Engineer: The target is the S1 motif domain of translation initiation factor 2 subunit alpha from Methanothermobacter thermautotrophicus, and the binder is a nanobody.

Target sequence: GELVVGTVHKVLNYGAFATLEEYPGKEAFIHISEVSSGWVKNIRDFVRENQKIVARVLRVNPRKGHVDVSMK

Starting nanobody: QVQLQESGGGLVQAGESLRLSCAASGGTDSIFLMGWFRQAPGKEREFVASIYSPTGSSYAMDFVKGRFTISRDNSKNTLYLQMNSLKPEDTAVYYCAAKGFDDTSGDHSVFDYWGQGTQVTVSS

Modelled complex:
């Protein structure tokens, strides 16, 4: 549930990956269903490489440095 | 090691339906995303749909939206693709794929685990 600041470094058809300021060494994933409410036709209308984002933490995997986040 | 096995492909006429299944086994606890891709002869493999473990939400690409539905039966570790209103352009090999926390490839553009594929052929 906490809000974090990240920087997108990879955008794909199914989602995007970002680094997180509050969690150095971890990588966030934003599924395409979580970039906006409603169905998203083109993920690049909402996120681009090098874009700063604010996202809400959904789940943290303590063993692997993976964080699931939502932009909605 | 995660293993994926597709089934349910076949030959159908346009307008008919098929349901693809993908049985997952092995170390599936690390998987946060499962999906379907397809590849027609002479074309690149293309993303079709995914289901996202943390929320259970799904997404399907525009070219199949409203016709294909992805779902998962967690009790059986099985992913499904319900394909309705099939068209000849849906003819392809359909691949089940999964992405997990243990990605050692370093290439986020590919999923970590892939099935062998199941052929879907839609005749007019």
């Amino acid at each position: 549930g906490e809000l974090v600041v990240g920087t997108v470094h990879k955008v794909l058809n199914y989602g995007a990956f970002a680094t997180l300021e509050e969690y150095p060494g971890k990588e966030a994933f934003i599924h395409i269903s979580e970039v906006s409410s409603g169905w998203v036709k083109n993920i690049r209308d909402f996120v681009r490489e090098n874009q700063k984002i604010v996202a809400r933490v959904l789940r943290v995997n303590p063993r692997k440095g993976h964080v699931d986040v939502s932009m909605k | 090691q995660v293993q994926l096995q597709e089934s349910g492909g076949g030959l159908v006429q346009a307008g008919e339906s098929l349901r693809l299944s993908c049985a997952a086994s092995g170390g599936t606890d690390s998987i946060f995303l499962m999906g379907w891709f397809r590849q027609a002869p002479g074309k690149e493999r293309e993303f079709v749909a995914s289901i996202y473990s943390p929320t259970g939400s799904s997404y399907a690409m525009d070219f199949v939206k409203g016709r294909f539905t992805i779902s998962r039966d967690n009790s059986k570790n099985t992913l499904y693709l319900q394909m309705n209103s099939l068209k000849p352009e849906d003819t392809a090999v359909y691949y089940c794929a999964a992405k997990g926390f243990d990605d050692t490839s370093g290439d986020h553009s590919v999923f970590d685990y892939w099935g062998q594929g199941t052929q879907v052929t839609v005749s007019s």

Where is the site?

Analyst: It spans target strands carrying F17, F29, H31, R59, H66 and D68, and loops carrying Y14, I32 and K64. Numbering is sequential along each chain, with no antibody scheme. All structures and outcomes here come from a prediction model, without experimental confirmation.

Engineer: With the starting nanobody as the reference, what do Y52E in CDR2 and S109T in CDR3 do?

Analyst: The predicted effect is strongly negative. Binder Y52 lies against target F29, H31 and E34 and hydrogen-bonds to D68, while binder S109 only grazes target L12. The candidate has no reliable pose. Glutamate plausibly fits badly, removing a ring and bringing negative charge near acidic residues.

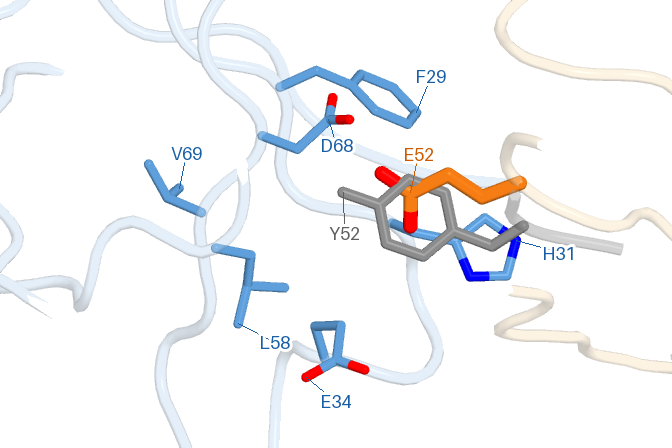
Y52E beside target F29, H31, E34 and D68, with the old side chain gray, the new one orange and the target blue. These views use one predicted model apiece and draw its polar contacts as dashes; the text follows the consensus of the predictions, so the two can differ.

Engineer: What about S50L in CDR2 with F111I in CDR3?

Analyst: That is computed to be highly unfavorable. In the reference, S50 hydrogen-bonds to target H31 and F111 rests on target Y14. Leucine cannot make that bond and isoleucine lacks the ring, so either could explain why no convincing pose emerges.

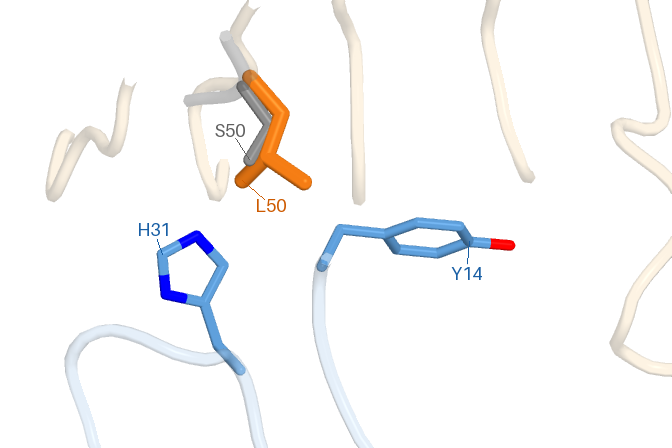
S50L near target Y14 and H31.

Engineer: And T55L with S57T, both in CDR2?

Analyst: Their predicted effect is strongly negative. Both positions start with only marginal contact. L55 now packs against target E34 and L58, T57 hydrogen-bonds to target S33, and binder L33 reaches target F29. Binder P54 leaves target D68, but the contacts hardly explain so large a drop.

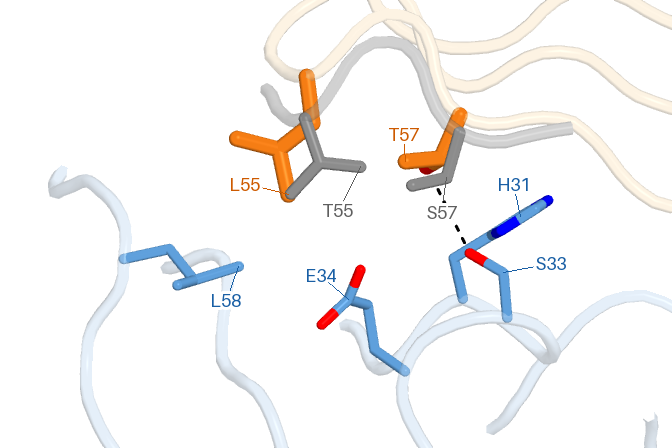
S57T and T55L among target H31, S33, E34 and L58.

Engineer: How does Y59L in CDR2 fare with H108M in CDR3?

Analyst: The pair is computed to be very unfavorable. Binder Y59 touches target I32 and W39 and hydrogen-bonds to the V40 backbone. Binder H108 contacts target F17 and bonds to E27 and, through its backbone, Y14. Both replacements discard polar rings, which may be why the pose becomes uncertain.

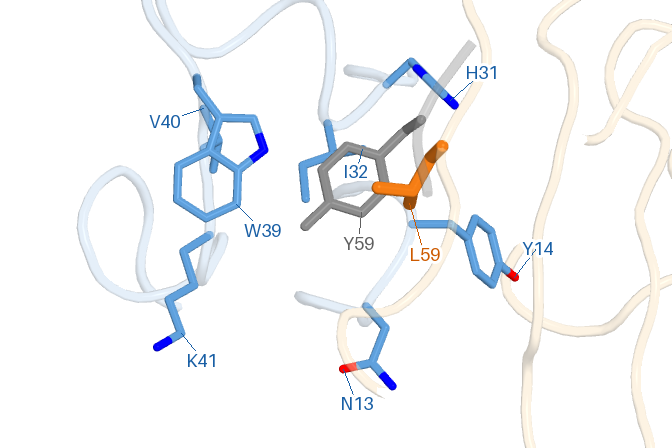
Y59L near target I32, W39 and V40.

Engineer: Suppose two phenylalanines become leucine, F32L in CDR1 and F111L.

Analyst: The predicted effect is negative, by a wide margin. Yet L32 still meets target F29 and H66, and L111 still meets target Y14. The partners are unchanged, so I can only infer that flat rings fit these aromatic surfaces more closely than branched chains.

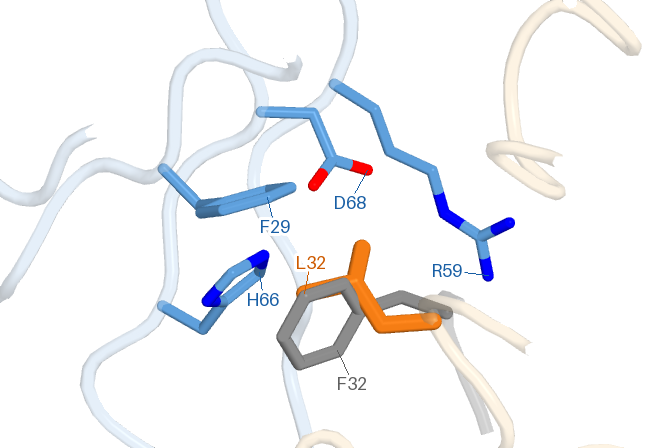
F32L beside target F29 and H66.

Engineer: What happens with S50A and S57Y?

Analyst: This candidate is computed to be highly unfavorable. Alanine removes the hydroxyl that bonds to target H31, and tyrosine adds bulk where serine just brushes target H31, S33 and E34. Without a dependable pose, a lost bond and crowding both remain possible causes.

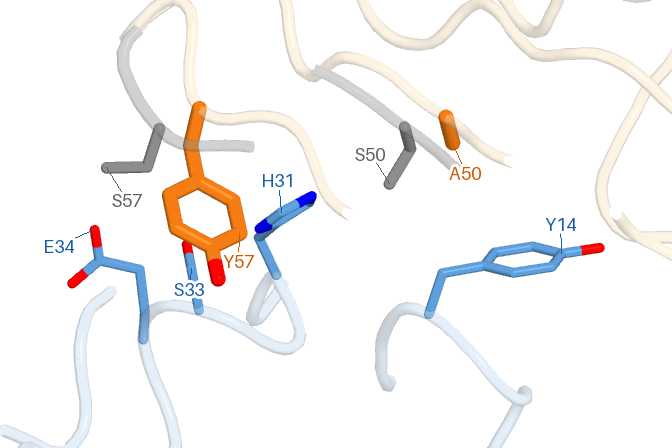
S57Y and S50A near target Y14, H31, S33 and E34.

Engineer: Take L33S in CDR1 with F101P in CDR3.

Analyst: The predicted effect is strongly negative. Binder L33 leans on target Y14, and binder F101 lies among target R59, N61, K64 and H66. No clear pose remains. Both mutations remove nonpolar surface, and proline may also reshape the loop.

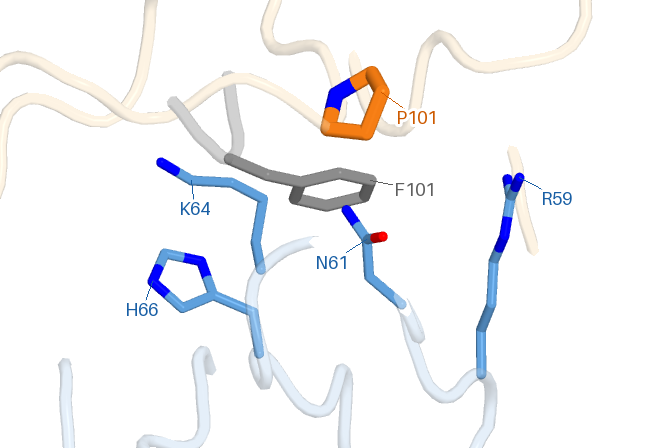
F101P near target R59, N61, K64 and H66.

Engineer: What about F32H with F111I?

Analyst: That is computed to be unfavorable. Binder H32 trades packing on target F29 and H66 for a hydrogen bond to D68. I111 almost loses target Y14, and binder H108 loses its backbone bond to that residue, although framework F37 gains contact with it. The new interactions apparently fail to make up for the old.

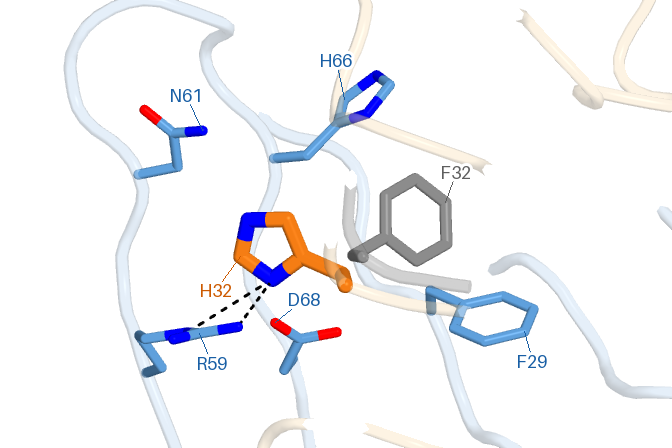
F32H near target F29, H66 and D68.

Engineer: And Y59L paired with F101L?

Analyst: The predicted effect is large and negative. Leucine replaces the rings lying against target I32 and W39 on one side and R59 and H66 on the other, and cannot bond to the target's V40 backbone. The pose is unresolved, perhaps because greasiness alone cannot replace those shapes.

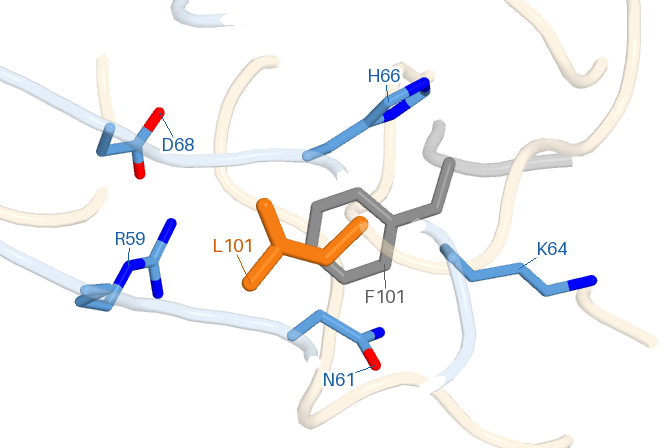
F101L near target R59, N61, K64 and H66.

Engineer: How do S50H and S109V compare?

Analyst: They are computed to be favorable, and this candidate becomes the reference. Binder H50 keeps the hydrogen bond to target H31 and adds packing against Y14 and H31. V109 only skims target K10 and L12. Binder F47 loses target N13, and binder K99 loosens from target F17. Histidine plausibly suits the spot by combining a ring with hydrogen bonding, which leucine and alanine lack, but its contribution is not isolated.

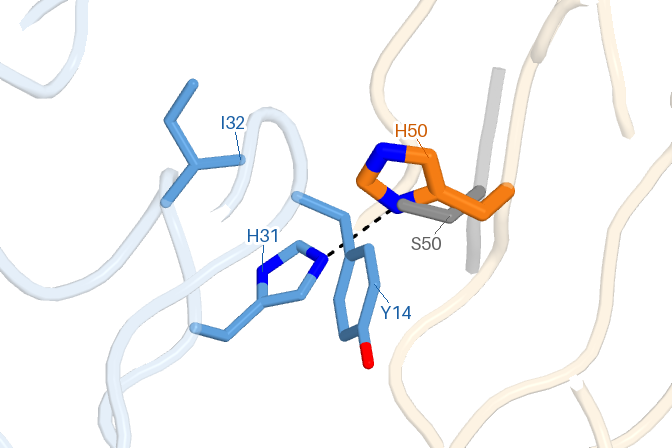
S50H beside target Y14, H31 and I32.

Engineer: On that reference, what do F32L and Y52W do?

Analyst: Their predicted effect is strongly negative. Binder F32 and Y52 both press on target F29, and Y52 bonds to target D68. The candidate finds no trustworthy pose. Tryptophan is larger and lacks the hydroxyl, while leucine drops a ring, so either may spoil the fit.

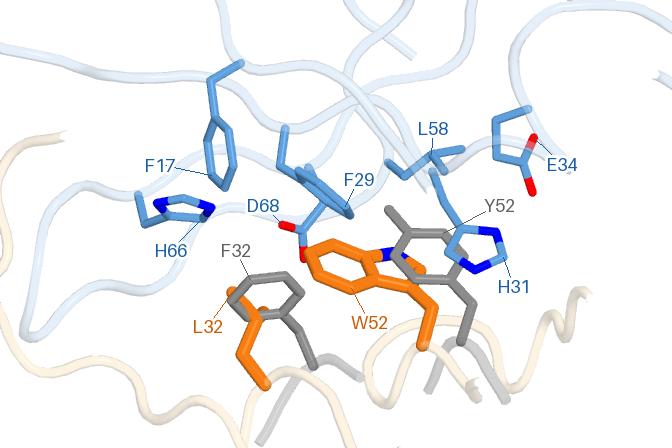
Y52W and F32L around target F29, H31, H66 and D68.

Engineer: What about L33M with Y52F?

Analyst: The combination is computed to be very unfavorable. Phenylalanine keeps the ring that faces target F29 and H31 but cannot bond to D68, and methionine puts a more flexible chain where leucine meets target Y14. The pose is uncertain. Every replacement of Y52 so far loses its hydroxyl, suggesting that group matters, though each comes with another mutation.

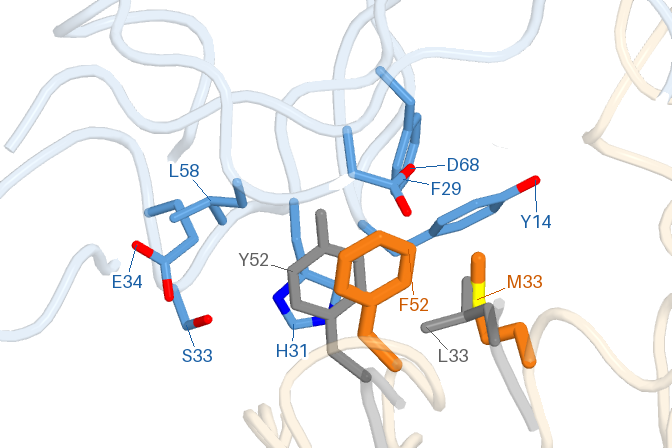
Y52F and L33M near target Y14, F29, H31 and D68.

Engineer: And L33E with S53A in CDR2?

Analyst: The predicted effect is sharply negative. Binder S53 has no lasting target contact, whereas L33 sits against target Y14. No reliable pose is found, possibly because burying a charge against that ring is costly.

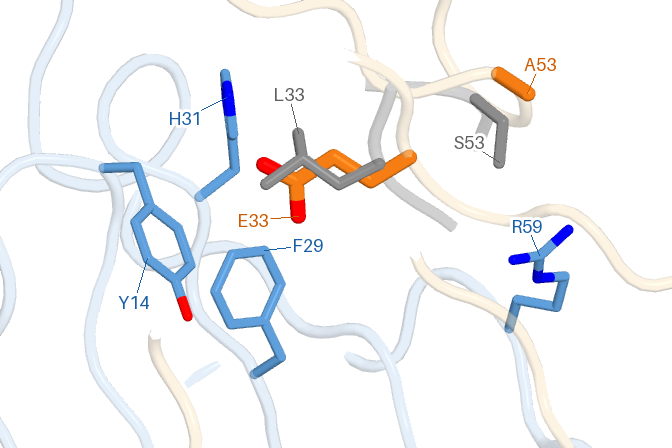
L33E and S53A, overlaid on the earlier design's pose, near target Y14, F29, H31 and R59.

Engineer: How does P54K in CDR2 fare with D107G in CDR3?

Analyst: It is computed to be highly unfavorable. Binder P54 nestles against target R59 and D68, while D107 has no stable partner on the target. The candidate's placement is unclear. Lysine could be repelled by the arginine, and both mutations could loosen their loops.

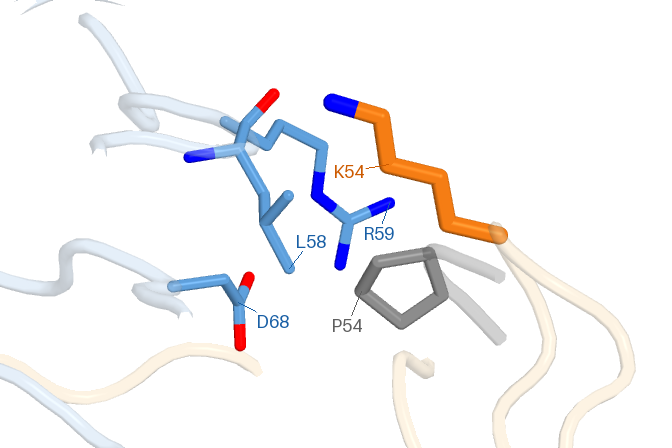
P54K, overlaid on the earlier design's pose, near target L58, R59 and D68.

Engineer: What do S53D and D102S do?

Analyst: The predicted effect is positive, making this the new reference. Binder position 53 goes from no lasting contact to a salt bridge with target R59; position 102 has no steady contact before or after. The binder's I31 backbone also bonds to R59, and L33 reaches target F29. Binder Y59 gives up target W39 and V40 for Y14, which binder F47 leaves. Charge pairing is a likely contributor, though the mutations arrive together.

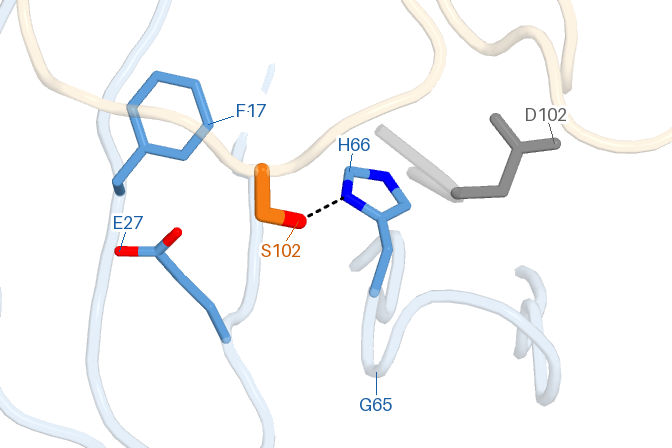
D102S, with the old binder overlaid on the new pose, near target F17, E27 and H66.

Engineer: From there, what about Y59N with T104Q in CDR3?

Analyst: That is computed to be very unfavorable. Binder Y59 now covers target N13, Y14 and I32, and the shorter asparagine holds none of them. Position 104 has no persistent contact either way, so lost packing is the likelier cause.

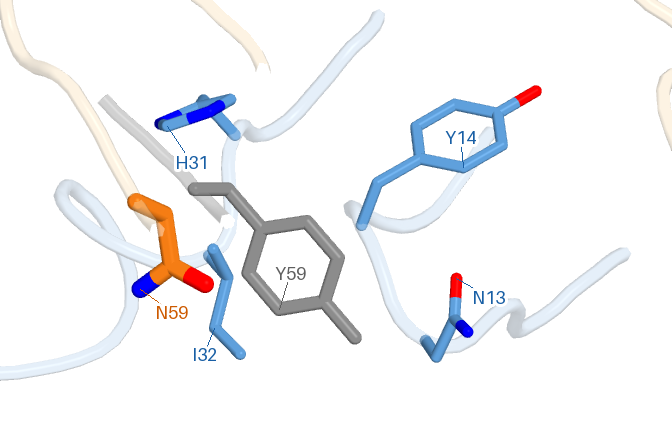
Y59N near target N13, Y14 and I32.

Engineer: And Y59F with K99Y in CDR3?

Analyst: The predicted effect is strongly negative. Phenylalanine retains a ring for target N13, Y14 and I32, while tyrosine adds one where lysine only grazes target Y14 and F17. No firm pose results. Crowding or the missing hydroxyl could matter, but the contacts do not settle it.

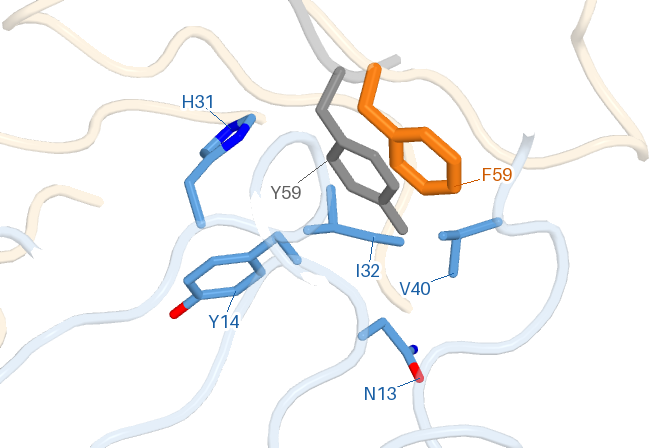
Y59F near target N13, Y14 and I32.

Engineer: What comes of L33V with S102K?

Analyst: They are computed to be highly unfavorable. V33 still touches target Y14 and F29, and K102, like serine, has no steady partner. Binder F47 regains target Y14 and binder K65 touches target W39, but the I31 backbone bond to target R59 disappears. The shorter valine may shift CDR1, though that is inference.

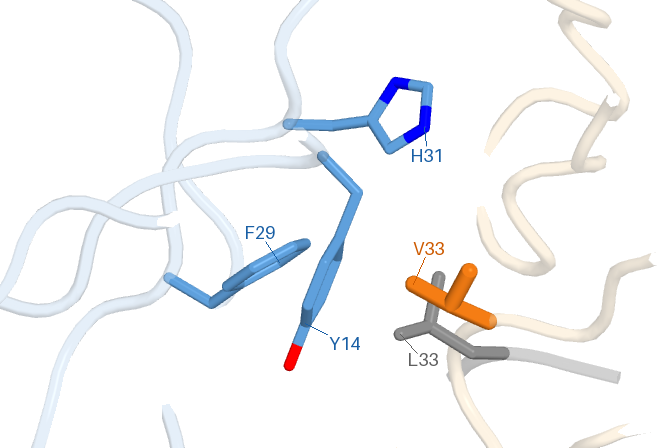
L33V beside target Y14, F29 and H31.

Engineer: How about D53Q with T104H?

Analyst: The predicted effect is negative. Neutral glutamine loses the salt bridge to target R59, and position 104 has no regular contact before or after. That supports a role for the negative charge at binder position 53, without isolating it.

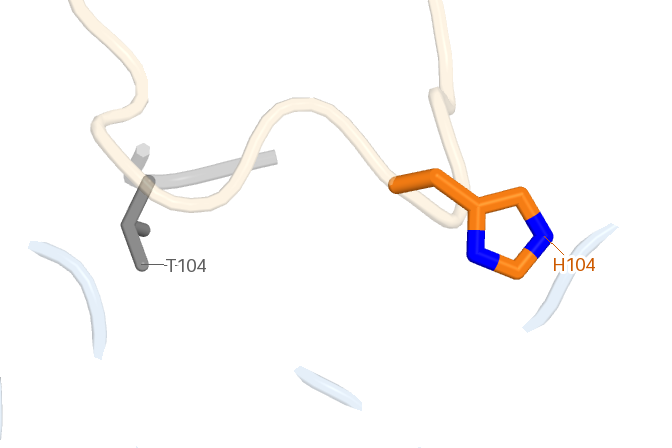
T104H, with the old binder overlaid on the new pose and no target residue close enough to draw.

Engineer: Which design comes out best overall?

Analyst: The one carrying S50H, S53D, D102S and S109V. It is computed to be much more favorable than the start, with a confidently modelled interface.

Final nanobody: QVQLQESGGGLVQAGESLRLSCAASGGTDSIFLMGWFRQAPGKEREFVAHIYDPTGSSYAMDFVKGRFTISRDNSKNTLYLQMNSLKPEDTAVYYCAAKGFSDTSGDHVVFDYWGQGTQVTVSS

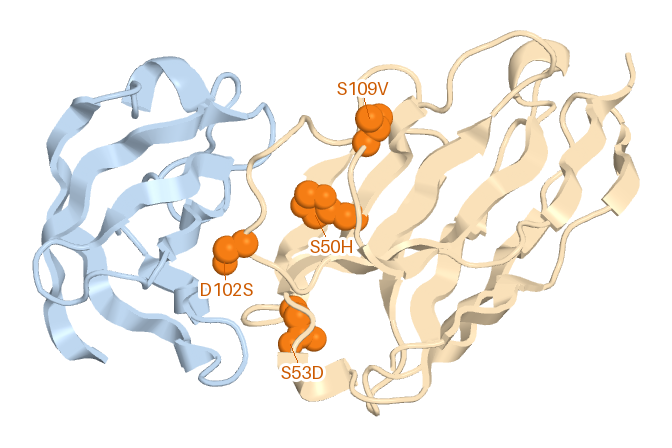
The final complex, with the target pale blue, the binder pale orange and side chains that differ from the start as orange spheres.

Engineer: What does this target want from a binder?

Analyst: The predictions favor close packing over its aromatic patch: binder F32 against target F17, F29 and H66, L33 against Y14 and F29, and Y59 against N13, Y14 and I32. They favor rings that also hydrogen-bond, with binder H50 meeting target H31 and Y52 meeting target D68. Acidic side chains suit the target's arginines, with binder D53 pairing with R59 and the unchanged D29 with R63. Binder P54 rests on target R59 and D68, and F101 on target K64.

Since mutations come in pairs, the warnings about single positions are tentative. The predictions disfavor swapping the interface rings for aliphatic chains, removing the Y52 hydroxyl, changing the size or polarity of L33, and placing positive charge beside target R59. They favor keeping that packing intact, and extra contacts alone are no assurance of better predicted binding.